The site on this target, an acyltransferase from Synechococcus sp. LTW-R, posed a problem of fitting a largely hydrophobic surface. Aliphatic and aromatic side chains, spread over helices and a connecting loop, offered ample area to bury but few polar groups to fix a partner's orientation. All structures and binding changes described here were computed by a predictive model, not measured.

Target sequence: MPKNPRDGIFLVKAAARRYLQLVLMNTLPFSTWRVFVLRLCGVHIGKDCYVGFGVMVDTNYPELITIGNSVTISHSCYIFTHTQTPALSRLGKTFDSVKGVKLFSGAWIGASSLILPGAVVEEDCMVGAGSTVRGTLRKGCLYMGNPAKLVREIFRDSY

Starting minibinder, 91 residues: SHALKQSFRAMAELAEFVDPKNPDLAKLFFDLLEKNLKQFRKENPGVGSKEIDAILGIIEAFRKDPKDFAKEAAEKALKKVAKLLREIAAQ

Folding the sequences together gives this model.
Amino acid sequence: MPKNPRDGIFLVKAAARRYLQLVLMNTLPFSTWRVFVLRLCGVHIGKDCYVGFGVMVDTNYPELITIGNSVTISHSCYIFTHTQTPALSRLGKTFDSVKGVKLFSGAWIGASSLILPGAVVEEDCMVGAGSTVRGTLRKGCLYMGNPAKLVREIFRDSY
Amino acid sequence: SHALKQSFRAMAELAEFVDPKNPDLAKLFFDLLEKNLKQFRKENPGVGSKEIDAILGIIEAFRKDPKDFAKEAAEKALKKVAKLLREIAAQ
């Protein structure tokens, strides 16, 4: 008997998500349609979000991405939920992982940023362009760099 | 214009990828499509009116009872929407 036909279905879905994103995320002129592409891929997205051109999400586990309301994801950002080596190596046994990503309401992700598996960007947090985000970024703060590090609080008296 | 033609072609592409067995995604697609078509009609009176009316009729039928749509009927509806969107894009 076949061992697991779901593995084939999993790979077909990942390929379809890759096709949709490579073709449509750079050609759809309105953010609302780019948001719909990400929802079609399985991402959970709230209302009033902006998604820039060329934004890409993990094709294997996009359903592990949760985006709140009023989140801005600037152009050319990439959100990952897994690390997997296709080559047989000892590195895969050590570093392969699947972890969700959460972008809370009001977060602003600057252009060309990488959001790594397990990242949490809390409410009203701003990430500077070209940043690599890992771990938890505190609400109401500005982070920048690779890896992204705290620069300052934005809203000193609001929290 | 080129931007308008690309928009309708992209929507037609999306219609072909909507899973007819997922009523929540189909509803979201049709809600977004209806909004955009009604706005387009306001800004471009008479352009693609026959195709837009046909698409809106398909959306209305889907909303009456989306869970009872046979898979084959839902697939045909989405393919017809994709074709009509491409016809608007050709104008």
């Amino acid at each position: 008997m076949p061992k697991n036909p779901r593995d084939g279905i999993f790979l077909v879905k990942a390929a379809a998500r890759r096709y949709l994103q490579l073709v449509l995320m750079n050609t759809l002129p309105f953010s609302t349609w780019r948001v719909f592409v990400l929802r079609l891929c399985g991402v959970h997205i709230g209302k009033d979000c902006y998604v820039g051109f060329g934004v890409m999400v993990d094709t294997n586990y996009p359903e592990l991405i949760t985006i709140g309301n009023s989140v801005t994801i600037s152009h050319s950002c990439y959100i990952f939920t897994h690390t997997q080596t296709p080559a047989l190596s000892r590195l895969g046994k050590t570093f392969d992982s699947v972890k969700g990503v959460k972008l809370f309401s009001g977060a602003w992700i600057g252009a060309s940023s990488l959001i790594l598996p397990g990242a949490v960007v809390e409410e009203d947090c701003m990430v500077g362009a070209g940043s690599t985000v890992r771990g938890t970024l505190r609400k109401g703060c500005l982070y920048m760099g690779n890896p992204a590090k705290l620069v300052r609080e934005i809203f000193r008296d609001s929290y | 214009s080129h931007a308008l033609k690309q928009s309708f072609r992209a929507m037609a592409e999306l219609a072909e990828f909507v899973d007819p067995k997922n009523p929540d995604l189909a509803k979201l697609f049709f809600d977004l499509l209806e909004k955009n078509l009604k706005q387009f009609r306001k800004e471009n009176p008479g352009v693609g009116s026959k195709e837009i009316d046909a698409i809106l009729g398909i959306i209305e039928a889907f909303r009456k009872d989306p869970k009872d749509f046979a898979k084959e009927a839902a697939e045909k509806a989405l393919k017809k929407v994709a074709k009509l969107l491409r016809e608007i894009a050709a104008q």

The binder initially engaged the site mainly through its first two helices, with its L14, F29 and L32 gathered around target W33. Each design was made from, and compared with, the best sequence so far, called the parent.

## Design 1: F17K, L28D and N36I

Under F17K, L28D and N36I together, the interface was predicted to weaken, and the parent was kept. The variant could not be placed reliably on the target. In the parent, binder F17 lay against target Y19 and L20, binder L28 against target F36, and binder N36 hydrogen-bonded to target W33. Charging two hydrophobic contacts and removing a hydrogen-bonding group could each have been costly, but their effects were not separated.

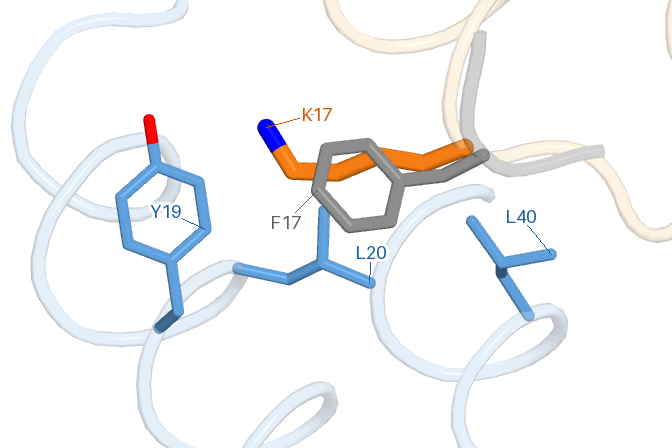
F17K near target Y19, L20 and L40, with the variant laid onto the parent's pose; the old side chain is gray, the new one orange and target residues blue. Dashes in these pictures mark polar contacts in a single prediction; the text follows the consensus of the predictions, so the two can differ.

## Design 2: N36T

N36T was classed as affinity-enhancing in the prediction and was carried forward. Like asparagine, threonine at this position in helix 2 both touched target W33 and hydrogen-bonded to it. The contacts therefore did not explain the gain, although a compact, branched side chain may have held the bond with less freedom of movement.

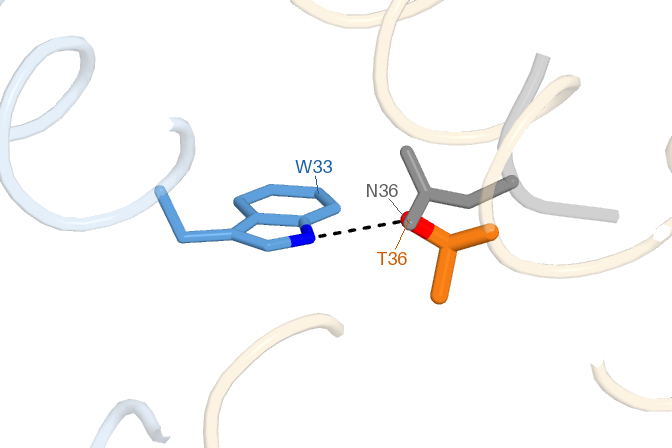
N36T beside target W33.

## Design 3: L32Q

Variant L32Q, assessed against the target, showed essentially no change in predicted affinity and was not adopted. Binder L32, in helix 2, had contacted target T32, W33 and F36. Glutamine kept the W33 contact, lost F36 and formed a hydrogen bond to the T32 backbone. The new polar interaction may have offset the lost hydrophobic one.

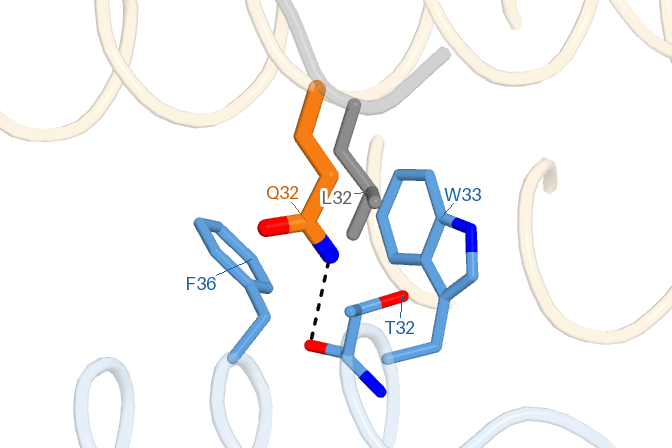
L32Q with target T32, W33 and F36.

## Design 4: E13I

With E13I, the modelled interface became stronger, and the edit was retained. Binder E13, in helix 1, had rested against target Y19 and hydrogen-bonded to it. Isoleucine gave up that partner and met target L24 instead. Beside so nonpolar a surface, an aliphatic contact was apparently worth more than a hydrogen bond from a carboxylate, which is costly to strip of water.

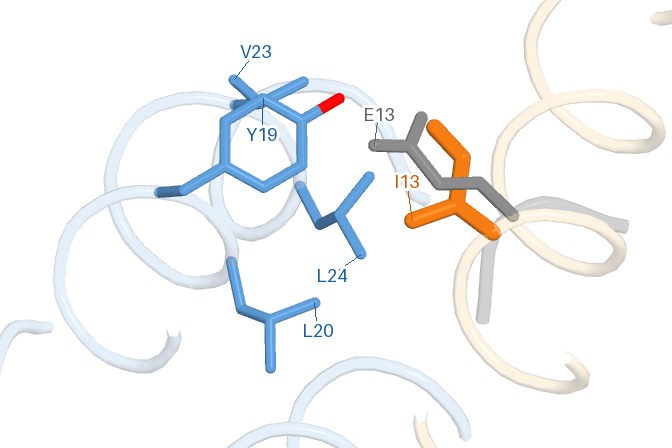
E13I among target Y19, L20, V23 and L24.

## Design 5: S7D, F29W and L32P

The combination of S7D, F29W and L32P was predicted to be strongly affinity-reducing and was discarded. No dependable binding arrangement emerged. In the parent, binder S7 grazed target P29, binder F29 contacted target W33 and F36, and binder L32 contacted target T32 and W33. Proline could have disrupted helix 2, tryptophan could have crowded the aromatic cluster, and aspartate brought charge near a nonpolar loop. No single cause was established.

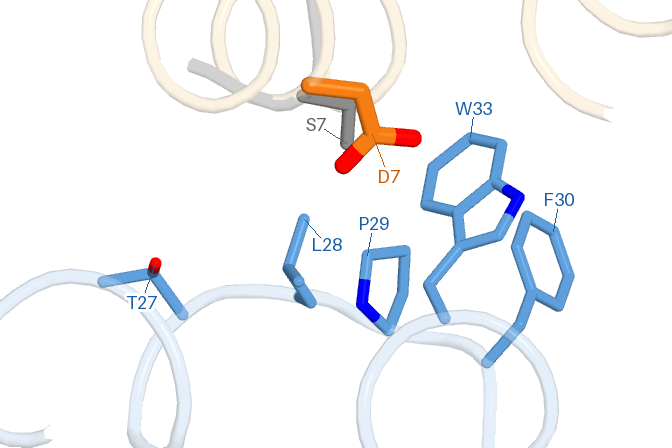
S7D near target T27, L28, P29, F30 and W33.

## Design 6: F17L, L28K and L32Y

The variant carrying F17L, L28K and L32Y showed a large loss in computed affinity, so the parent stood. Its position on the target was uncertain, leaving only the old contacts to interpret. The edits shrank the binder's cover over target Y19 and L20, replaced a partner of target F36 with a positive charge near target R39, and put a bulky ring beside target T32 and W33. Any of these might have contributed.

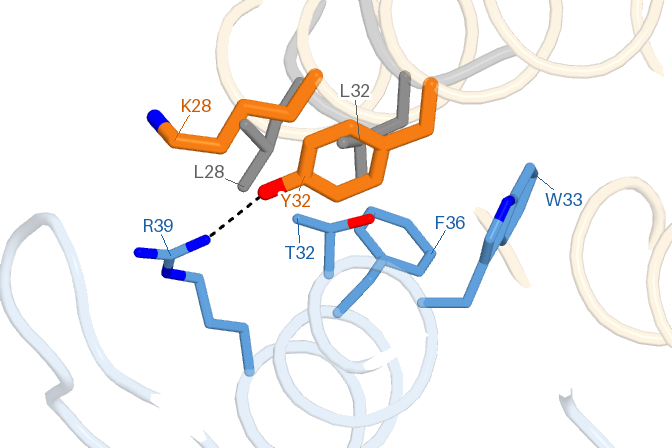
L32Y and L28K with target T32, W33, F36 and R39.

## Design 7: V18I

Under V18I, the interface was predicted to be neither stronger nor weaker, and valine stayed. Both residues, in the loop after the binder's first helix, leaned on target F36. The extra carbon seemed to be tolerated without reaching a new partner.

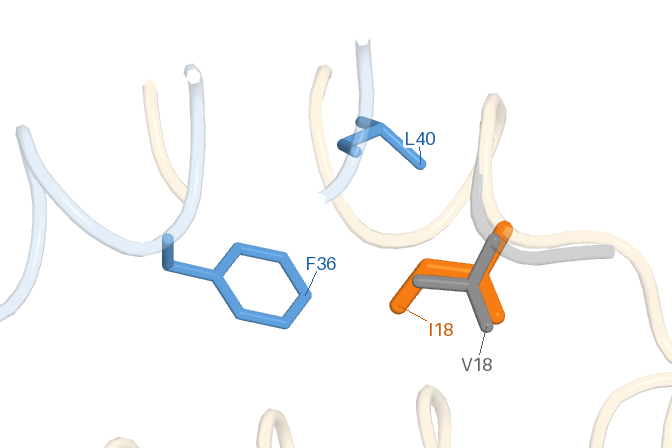
V18I beside target F36 and L40.

## Design 8: M11I

The prediction marked M11I as affinity-enhancing, and it entered the parent. Methionine and isoleucine at this helix 1 position both lay against target W33, so the contacts alone did not account for the difference. The less flexible isoleucine may have presented a better-defined surface to the indole ring.

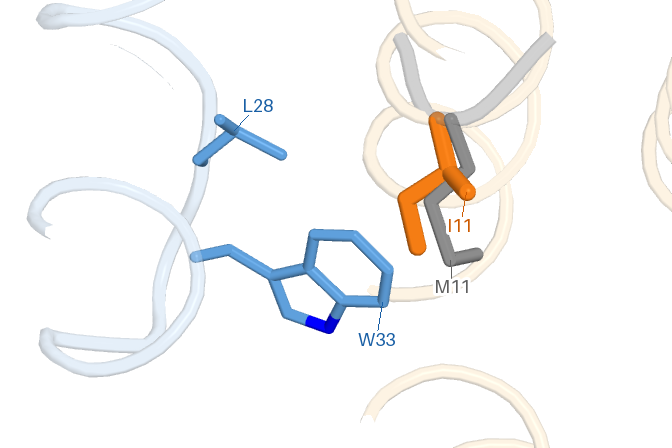
M11I with target L28 and W33.

## Design 9: L32G

Variant L32G suffered a large loss in predicted affinity and was set aside. Binder L32 had contacted target W33 and F36, whereas glycine only brushed W33. Removing the side chain probably left a gap beside these rings, without the compensating hydrogen bond that glutamine had supplied. Glycine may also have loosened helix 2.

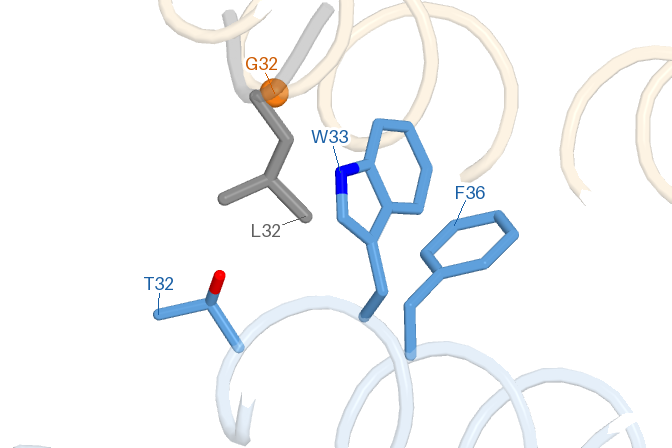
L32G near target T32, W33 and F36.

## Design 10: L28E

Under L28E, the computed interface grew stronger, and the edit was kept. Glutamate preserved this helix 2 position's contact with target F36 and added a salt bridge to target R39. Elsewhere, binder S7 gained a hydrogen bond to the target T27 backbone, and binder L32 touched target T32.

Glutamate plausibly suited the position because its methylene groups could lie along the ring while its charge reached the arginine. The shorter aspartate and the positive lysine had been tried only alongside other edits, so neither offered a clean comparison.

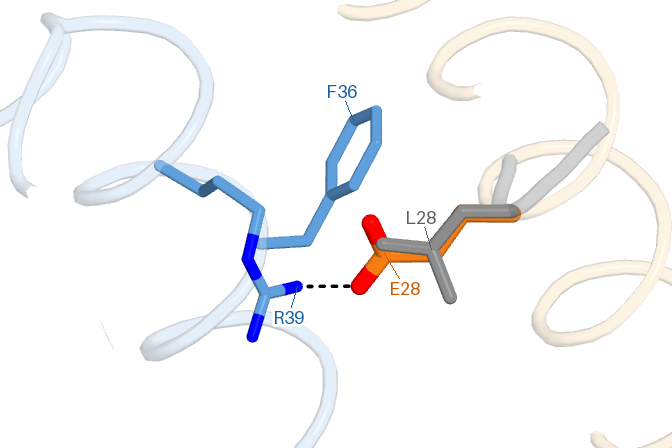
L28E with target F36 and R39.

## Design 11: A3M, A10P and A77G

Together, A3M, A10P and A77G were predicted to enhance affinity, and all were carried forward. In helix 1, binder position 3 went from no consistent contact to meeting target F30. Binder A10 had only skimmed target L24, T27 and L28, whereas proline sat against T27 and L28. Position 77, in helix 4, made no consistent contact before or after.

Binder L4 also gained contact with target F30, binder L25 with target L40, and binder E28 added nonpolar contact with target R39. The S7 hydrogen bond and the contact between binder L32 and target T32 disappeared. These shifts suggested a small reseating of the binder, which this design could not attribute to any one edit.

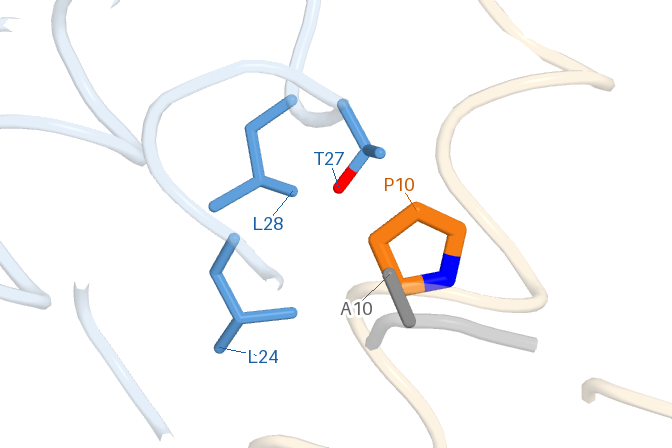
A10P beside target L24, T27 and L28.

## Design 12: M3A

The reversion M3A produced no appreciable change in modelled affinity, and the parent kept methionine. Alanine still reached target F30 and also touched target P29. Methionine thus appeared unnecessary for the preceding gain, pointing to A10P, A77G or both. Of those, only proline lay at the interface.

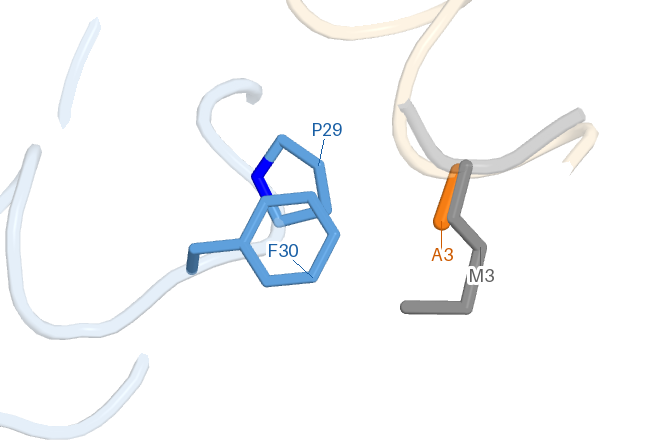
M3A near target P29 and F30.

## Design 13: F29M

With F29M, the interface was expected to weaken, and phenylalanine was retained. Methionine in helix 2 contacted the same target residues, W33 and F36, while binder L32 regained target T32. No lost partner explained the decline. A flat, rigid ring may simply have fitted the two aromatics better than a flexible chain.

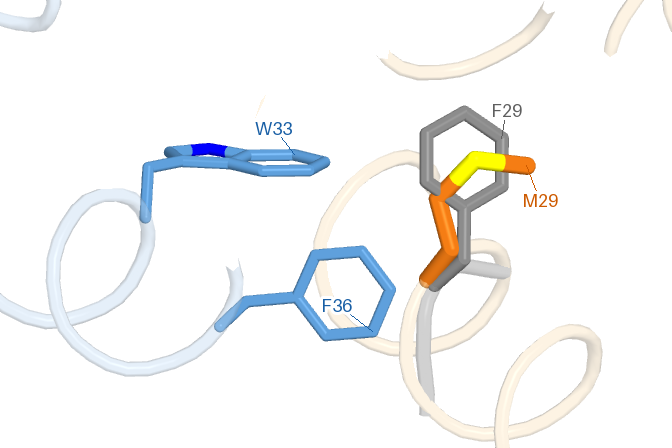
F29M with target W33 and F36.

## Design 14: P10Y

P10Y was classed as affinity-reducing in the prediction and was not taken further. Tyrosine kept proline's contact with target T27 and reached target V23 and L24, but left target L28. Binder M3 lost target F30 and binder I13 lost target L24, although binder L32 gained target T32. The large ring seemed to win its new contacts at the expense of other helix 1 residues.

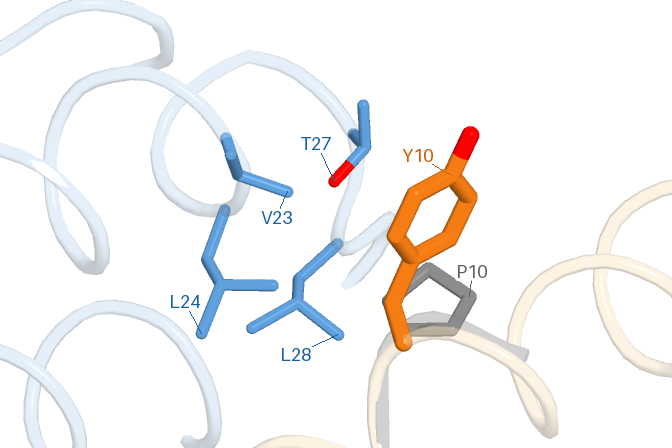
P10Y among target V23, L24, T27 and L28.

## Design 15: L32F

Variant L32F showed a large drop in predicted affinity, and leucine remained. Phenylalanine kept target W33 and F36 and added target T32, so the contacts gave no direct reason for the loss. Taken with the results for glutamine and glycine, this suggested a space suited to a medium-sized side chain, which a rigid ring overfilled.

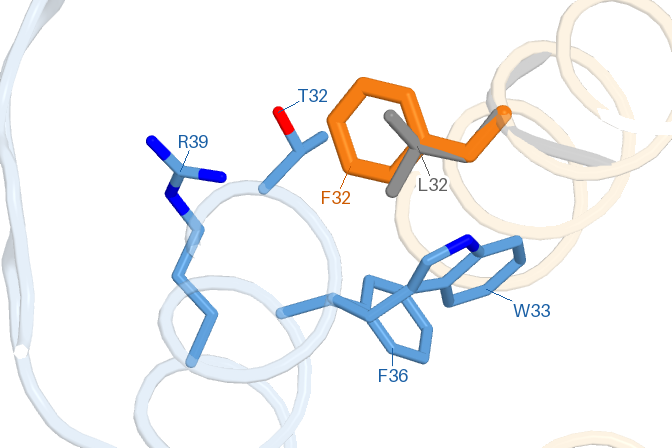
L32F with target T32, W33, F36 and R39.

## Final design and site preferences

The best sequence was design 11, which combined A3M, A10P, M11I, E13I, L28E, N36T and A77G. Its interface was modelled with confidence, and its predicted binding was far better than that of the starting sequence.

Final sequence: SHMLKQSFRPIAILAEFVDPKNPDLAKEFFDLLEKTLKQFRKENPGVGSKEIDAILGIIEAFRKDPKDFAKEAAEKGLKKVAKLLREIAAQ

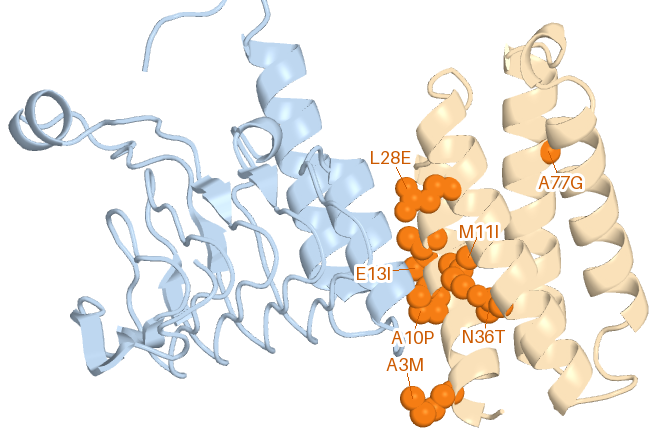
The final complex, with the target pale blue, the binder pale orange and side chains that differ from the start shown as orange spheres.

The predictions favored a close hydrophobic fit around target W33 and F36, supplied by binder I11, L14, V18, F29, L32 and L33. Isoleucine was preferred to methionine at binder position 11 and phenylalanine to methionine at 29. Position 18 accepted valine or isoleucine, and position 32 leucine or glutamine. Toward the edges, binder I13 met target L24, binder F17 covered target Y19 and L20, and the compact P10 sat against the target loop, while position 3 accepted methionine or alanine. L14, F17 and L33 were never tested individually.

Polar groups were favored where they had a well-placed partner, with threonine at binder position 36 bonding to target W33 and glutamate at 28 pairing with target R39, although aliphatic contact outdid a hydrogen bond at 13. The clearest things to avoid, on these predictions, were glycine or phenylalanine at binder position 32, tyrosine at 10 and giving up the aromatic ring at 29.